User: The target is a cupin domain-containing protein from Streptomycetaceae.

Target sequence: MHAFSWKHDELVHEPAYNTHARRIFPFPGVEEPFWGGAWVAVDPGETITPHAHDEKEIFFIVTGQGRWRLGDEVREVGYGDTLYMTPFVEHDLTNTGTERLVFVSIWWGGAEAVAKERAQWAERLGVAPEQPEQPEQPEQAEPTEAAAAEGTR

Starting minibinder: SKAEELEEALQKIVEGGKLKKFRKAFLEKFKGSEDLSVLEARIILETYDETPNADEKAVVRSLSRILRKSPNIEKVVEFVEKQ

Predicted starting complex, target first:
Amino acid sequence: MHAFSWKHDELVHEPAYNTHARRIFPFPGVEEPFWGGAWVAVDPGETITPHAHDEKEIFFIVTGQGRWRLGDEVREVGYGDTLYMTPFVEHDLTNTGTERLVFVSIWWGGAEAVAKERAQWAERLGVAPEQPEQPEQPEQAEPTEAAAAEGTR
Amino acid sequence: SKAEELEEALQKIVEGGKLKKFRKAFLEKFKGSEDLSVLEARIILETYDETPNADEKAVVRSLSRILRKSPNIEKVVEFVEKQ
């Protein structure tokens, strides 16, 4: 059985994104998938550094309230909301409340992850890697950027 | 460096409003390539094509980060600079 609980004092500051976060993977002895995820917190009044990336991404708002921007669109969000981040569209999230805004981020389908998974399958099936199609398979991403998606090093 | 030349050439493509044309040319030029960095770049460019109002500067940053690792970076830079 593999489990952990996030705690406010266990989230690592990520100044490039203006967040605090903890990655979901790894679990001991569990092969990491081709997708990534993190628990993320934004302090009251703060905004995640705006950015765009090639991964698809979802935020699940766990506690708090905020203002979400995706390109030119803006929406108030809070507990229980699910937010989809379109690849290459700039996004941010502002904590409009008085307590930490906490969400889980899951990201997948970035070019690196897709290419690696296709290469792994080609090897397993004994064929050369194919020209890429539009797959929606996840990659392991590092949540070192705003919006907690892999996209930078 | 070749990485700096690549980034500069890609930035000129975006500044010139040529990224859609560049996508088509890149996909044709490197069709069937076994270079992993080229494969990743093709995936980025297909994601770009599917995304209305994509941030082209973000697309180019991703392309630069991926292609700078190519074992064929000299050929890639030469191609991009000619666009």

Advisor: All structures and binding effects discussed here are computed, not measured.

User: What does the first step, A54R, do?

Advisor: Computed binding goes down sharply. The binder's Ala54 sits in a loop, just grazing the target's Phe88. With arginine there, no reliable pose emerges, so a long, charged side chain may not fit this spot.

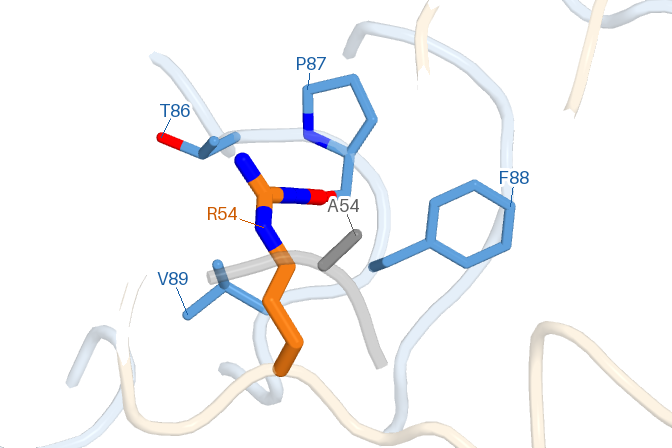
A54R near the target's Thr86 to Val89, with the old side chain gray, the new one orange and target residues blue. Dashes in these pictures mark polar contacts in a single prediction; the text counts only contacts that most of the models share.

User: What about L36F, in helix 3?

Advisor: It scores level with the starting design. Leucine only brushes the target's Ala115, while the larger phenylalanine rests against it. The pose shifts, though, and the binder's Leu39 and Arg42 lose the target's Gln131 and Pro132, which may cancel the gain.

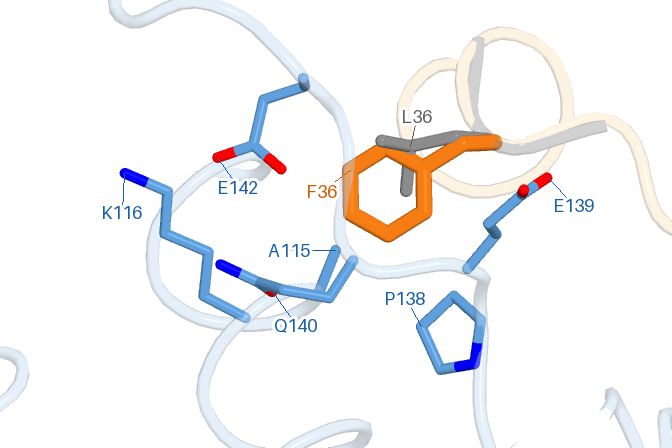
L36F near the target's Ala115 and Lys116, with the old binder laid onto the new pose.

User: And K69R, in helix 4?

Advisor: Computed binding hardly moves. The lysine has no stable partner, and arginine, also positive, only skims the target's Glu112 and Gln140. The starting design stays.

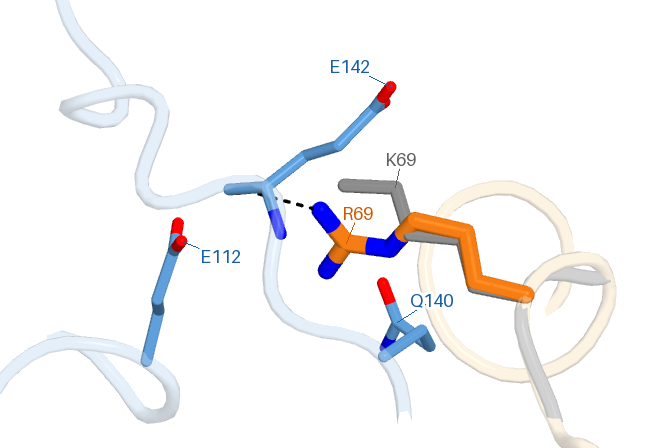
K69R near the target's Glu112, Gln140 and Glu142, with the old binder laid onto the new pose.

User: How do Y48F and K69V fare together?

Advisor: The pair underperforms in silico. One edit removes the hydroxyl from a helix 3 tyrosine that lightly touches the target's Phe88, and the other removes a positive charge from helix 4. No dependable pose results, and neither edit can be blamed individually.

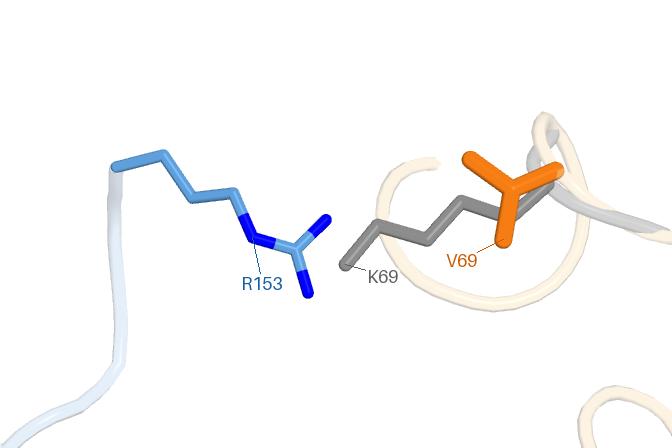
K69V and the target's Arg153, with the variant laid onto the earlier design's pose.

User: What happens with E40S?

Advisor: Computed binding goes up, making this the best design so far. In helix 3, the binder's Glu40 lies against the target's Ala111 and Glu112, acid beside acid. Serine keeps the Ala111 contact, the pose shifts, and the binder's Lys69 forms a salt bridge with Glu112. A small, neutral side chain probably eases both crowding and repulsion, outweighing lost contacts with the target's Gln131 and Pro132.

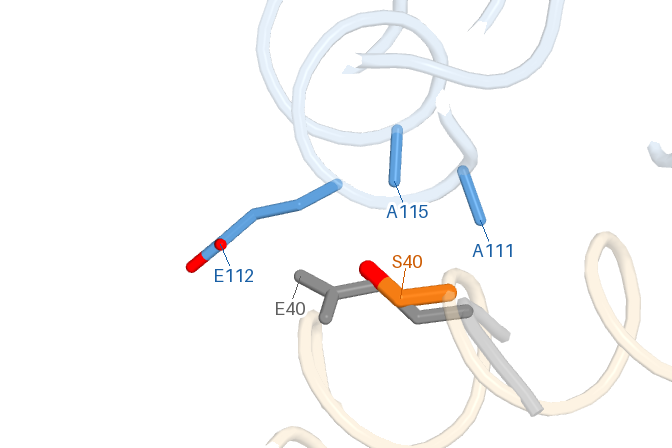
E40S beside the target's Ala111, Glu112 and Ala115.

User: With Ser40 in place, what does L36S do?

Advisor: It scores about the same and is not kept. The leucine now rests on the target's Ala115, a contact serine gives up. As the pose adjusts, the binder's Arg65 pairs with the target's Glu112, perhaps compensating. Position 36 looks tolerant.

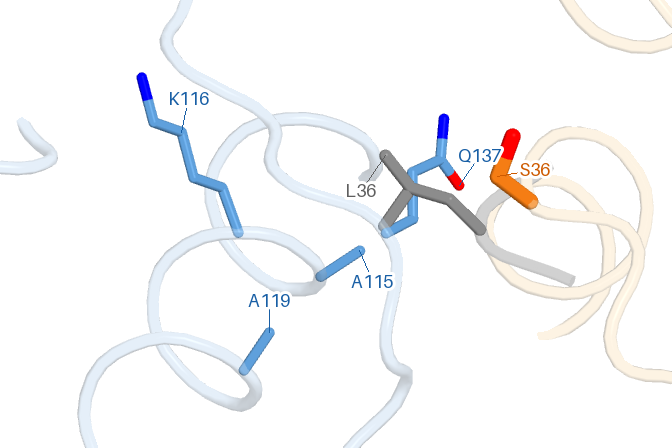
L36S near the target's Ala115, Lys116 and Ala119.

User: And I44A, further along helix 3?

Advisor: This outperforms the Ser40 design in silico and is carried forward. Isoleucine presses against the target's Phe88 and Ala111, which alanine scarcely reaches. In the new pose, the binder's Leu39 meets the target's Ala115, Ser40 moves from Ala111 to Glu112, and Arg65 forms a salt bridge with Glu112. Removing bulk may let the helices settle more favorably.

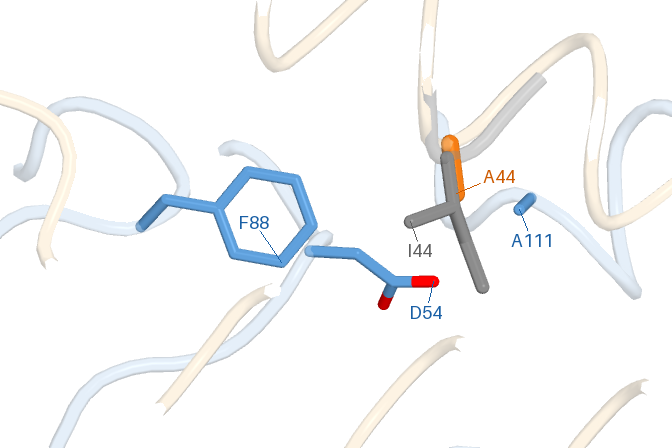
I44A among the target's Asp54, Phe88 and Ala111.

User: What does S40M do to that design?

Advisor: It scores far below it. Methionine touches the target's Ala111 as well as Glu112, but the binder shifts. Its Leu36 leaves the target's Ala115, its Ile66 leaves Glu112, and the Lys69 salt bridge breaks. The longer side chain seems to wedge the surfaces apart.

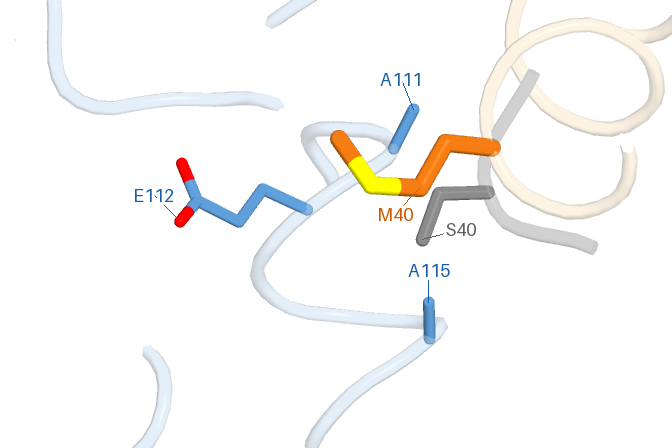
S40M beside the target's Ala111, Glu112 and Ala115.

User: And S40I?

Advisor: Computed binding drops steeply here too. The branched isoleucine reaches the same two target residues and costs the same three interactions. Since neither replacement is charged, size looks like the problem. Ser40 stays.

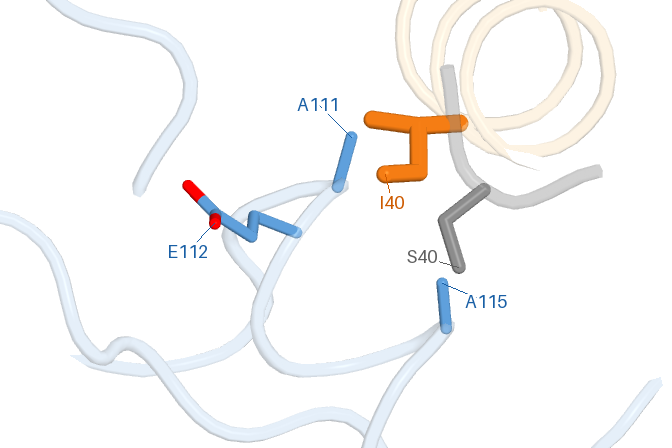
S40I beside the target's Ala111, Glu112 and Ala115.

User: How does S33R fare, in the loop before helix 3?

Advisor: It ties in silico with the best design so far. Serine grazes the target's Gln131, and arginine extends that light touch to Glu130 and Pro132. No salt bridge forms with Glu130, so the added charge appears to go unused.

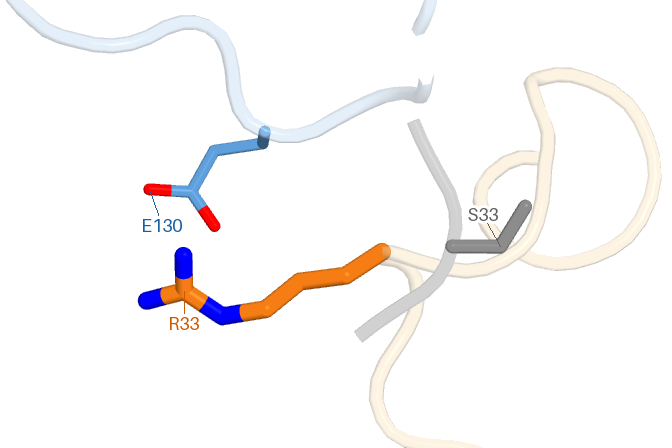
S33R near the target's Glu130.

User: What about K31P together with V76I?

Advisor: Computed binding rises, and both edits join the best design so far. Lys31, in the same loop, has no lasting target contact, whereas Pro31 makes a backbone hydrogen bond to the target's Gln131. The binder's Glu46 also comes to rest on the target's Pro132. Position 76, in helix 5, has no steady contact before or after. Proline may stiffen the loop usefully, but the two edits cannot be separated.

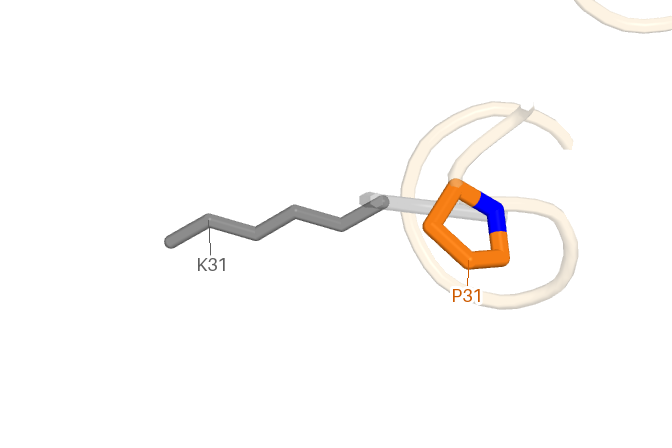
K31P, with no target residue close enough to be drawn.

User: Next is D49E, in helix 3.

Advisor: Computed binding is essentially unchanged, so Asp49 remains. Neither acid engages the target steadily. The binder's Glu46 loses the target's Pro132 at no evident cost, suggesting that contact is minor.

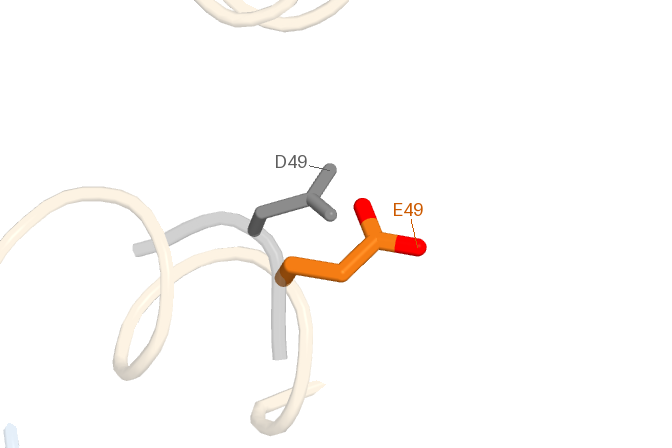
D49E, with no target residue close enough to be drawn.

User: And G16K with R23Y?

Advisor: The pair scores on a par with the best design so far. These positions, in helices 1 and 2, have no regular contact with the target in either form, which probably explains the indifference.

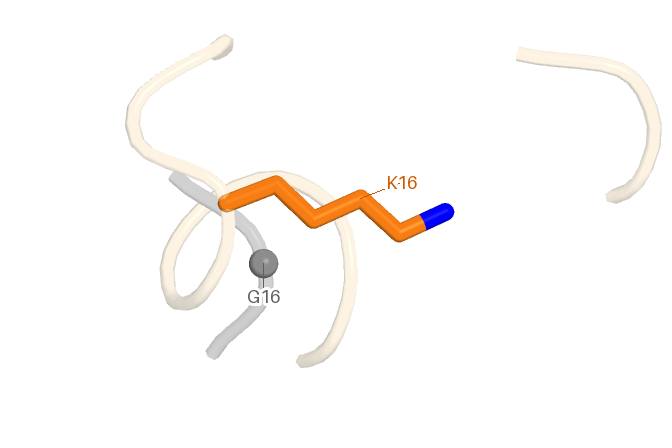
G16K, with no target residue close enough to be drawn.

User: What comes of L39I with S62E?

Advisor: They underperform badly in silico. In helix 3, isoleucine keeps leucine's contact with the target's Ala115. In helix 4, Ser62 hydrogen-bonds to the target's Asp54 and lies against Phe88, while glutamate loses that bond and puts a negative charge beside Asp54. The binder also slips off the target's Pro132. Repulsion is a plausible cause, though L39I may contribute.

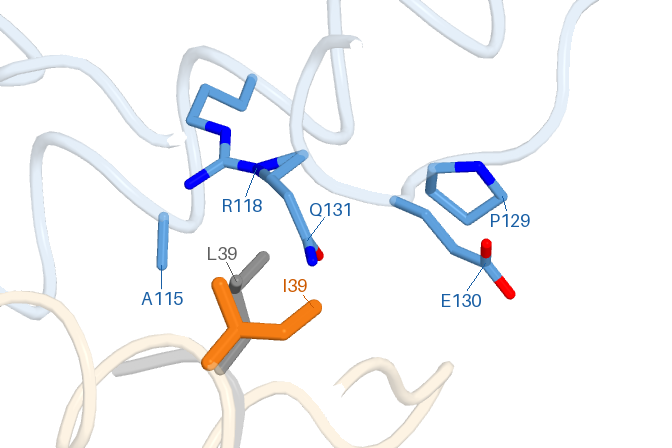
L39I near the target's Ala115, Arg118 and Pro129 to Gln131.

User: What about S62V alone?

Advisor: Computed binding holds steady, and Ser62 is retained. Valine cannot make serine's hydrogen bond, but it sits against the target's Asp54 and Phe88. The Pro132 contacts vanish here as well. Those losses thus seem affordable, which points to glutamate's charge or length, or to L39I, in the previous step.

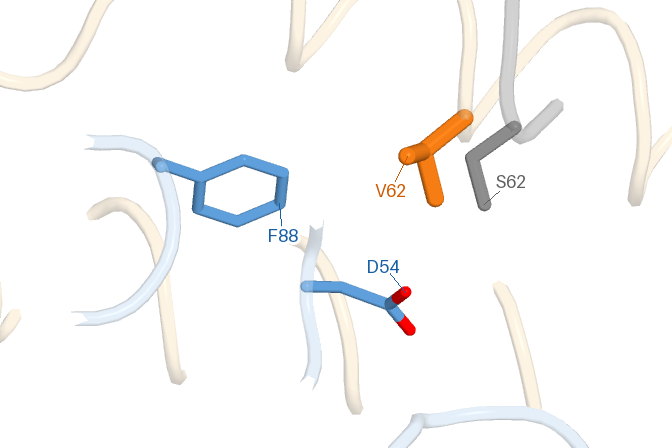
S62V beside the target's Asp54 and Phe88.

User: How about T51F and D55M, in the loop after helix 3?

Advisor: Together they score far below the best design so far. Thr51 only skims the target, whereas phenylalanine lies against its Lys56, Pro87 and Phe88. Methionine keeps Asp55's backbone hydrogen bond to Phe88, removes a like charge near the target's Glu90, and touches Val89 and Glu90. Yet the binder's Thr47 loses Pro87 and Phe88. The added bulk may displace it, although neither edit is tested alone.

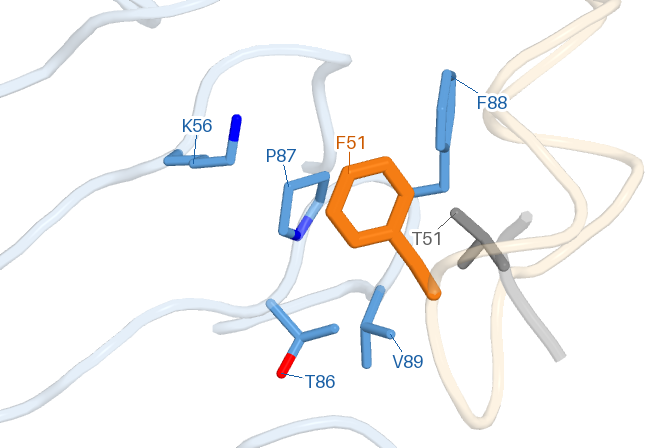
T51F among the target's Lys56 and Thr86 to Val89.

User: And A54P, in that same loop?

Advisor: It makes no real difference in silico, and Ala54 stays. Proline, like alanine, just brushes the target's Phe88. Set against the earlier arginine, this suggests the position suits compact, uncharged residues.

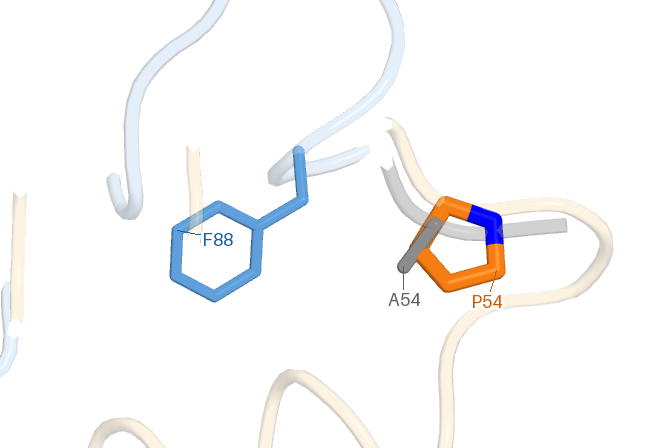
A54P near the target's Phe88.

User: What do L36E and S40E do?

Advisor: Computed binding goes down. Glu36 gives up leucine's contacts with the target's Ala115 and Lys116. Glu40 again places an acid beside the target's Glu112, which loses the binder's Ile66 and its salt bridge with Lys69. The earlier single edits make position 40 the likelier culprit, though Glu36 may share the blame.

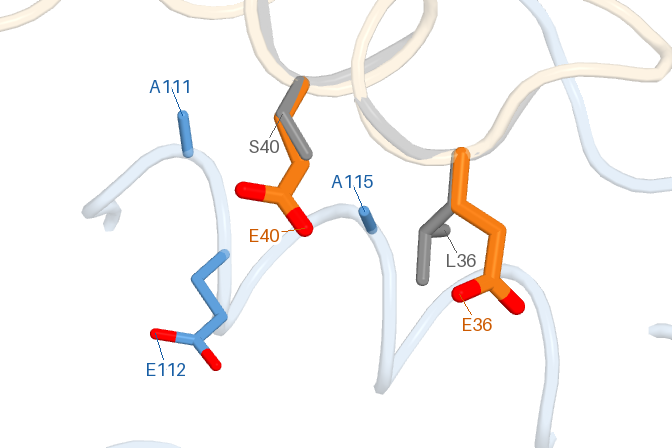
S40E and L36E near the target's Ala111, Glu112 and Ala115, with the old binder laid onto the new pose.

User: And Y48S?

Advisor: It underperforms in silico. Tyr48 now lies against the target's Phe88, and serine still touches that ring, with much less surface to offer. The pose shifts, trading contacts with the target's Pro132 for ones with Glu130 and Gln131. The tyrosine side chain probably helps seat helix 3, though the contacts alone don't settle the cause.

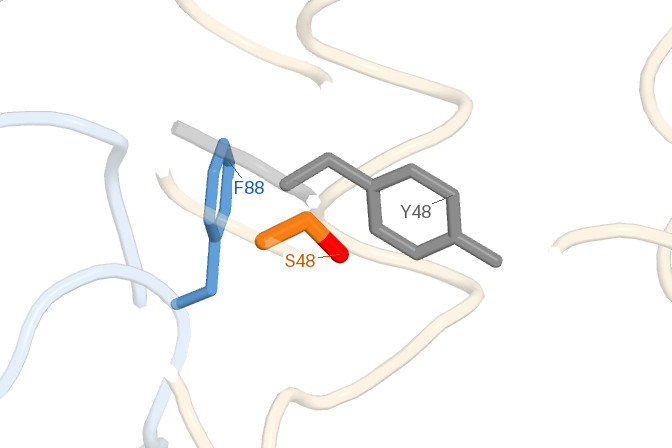
Y48S beside the target's Phe88.

User: Which design is best overall?

Advisor: The one carrying K31P, E40S, I44A and V76I. It scores far above the start, with a confidently predicted interface.

Final sequence: SKAEELEEALQKIVEGGKLKKFRKAFLEKFPGSEDLSVLSARIALETYDETPNADEKAVVRSLSRILRKSPNIEKIVEFVEKQ

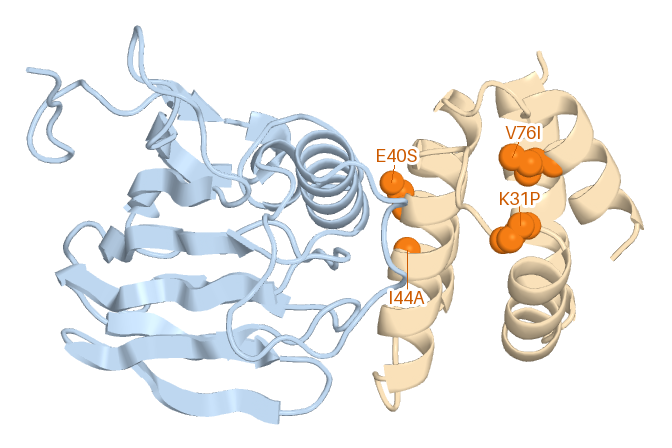
The final complex, with the target pale blue, the binder pale orange and the side chains that differ from the start as orange spheres.

User: What does this target want from a binder?

Advisor: The predictions favor a close fit at two main patches. The target's Phe88 is surrounded by the binder's Thr47, Tyr48, Val59 and Ser62, with a backbone hydrogen bond from Asp55. Tyrosine is preferred to serine at 48, while a small, neutral residue, serine or valine, suits 62.

On the target helix spanning Ala111 to Lys116, the binder's hydrophobic Leu36, Leu39, Ile43 and Ile66 supply the packing, with 36 tolerating substitution. Positive Arg65 and Lys69 pair with the target's Glu112, and small residues are favored nearby, serine at 40 and alanine at 44. At the edge, Pro31 bonds through its backbone to the target's Gln131, though its benefit is seen only alongside V76I.

The predictions argue against bulk or negative charge at 40 and arginine at 54. Less certainly, because the edits come in pairs, they disfavor an acid at 62 and large hydrophobic residues at 51 and 55 together. Extra contacts at one position are a poor bargain when they appear to unseat its neighbors.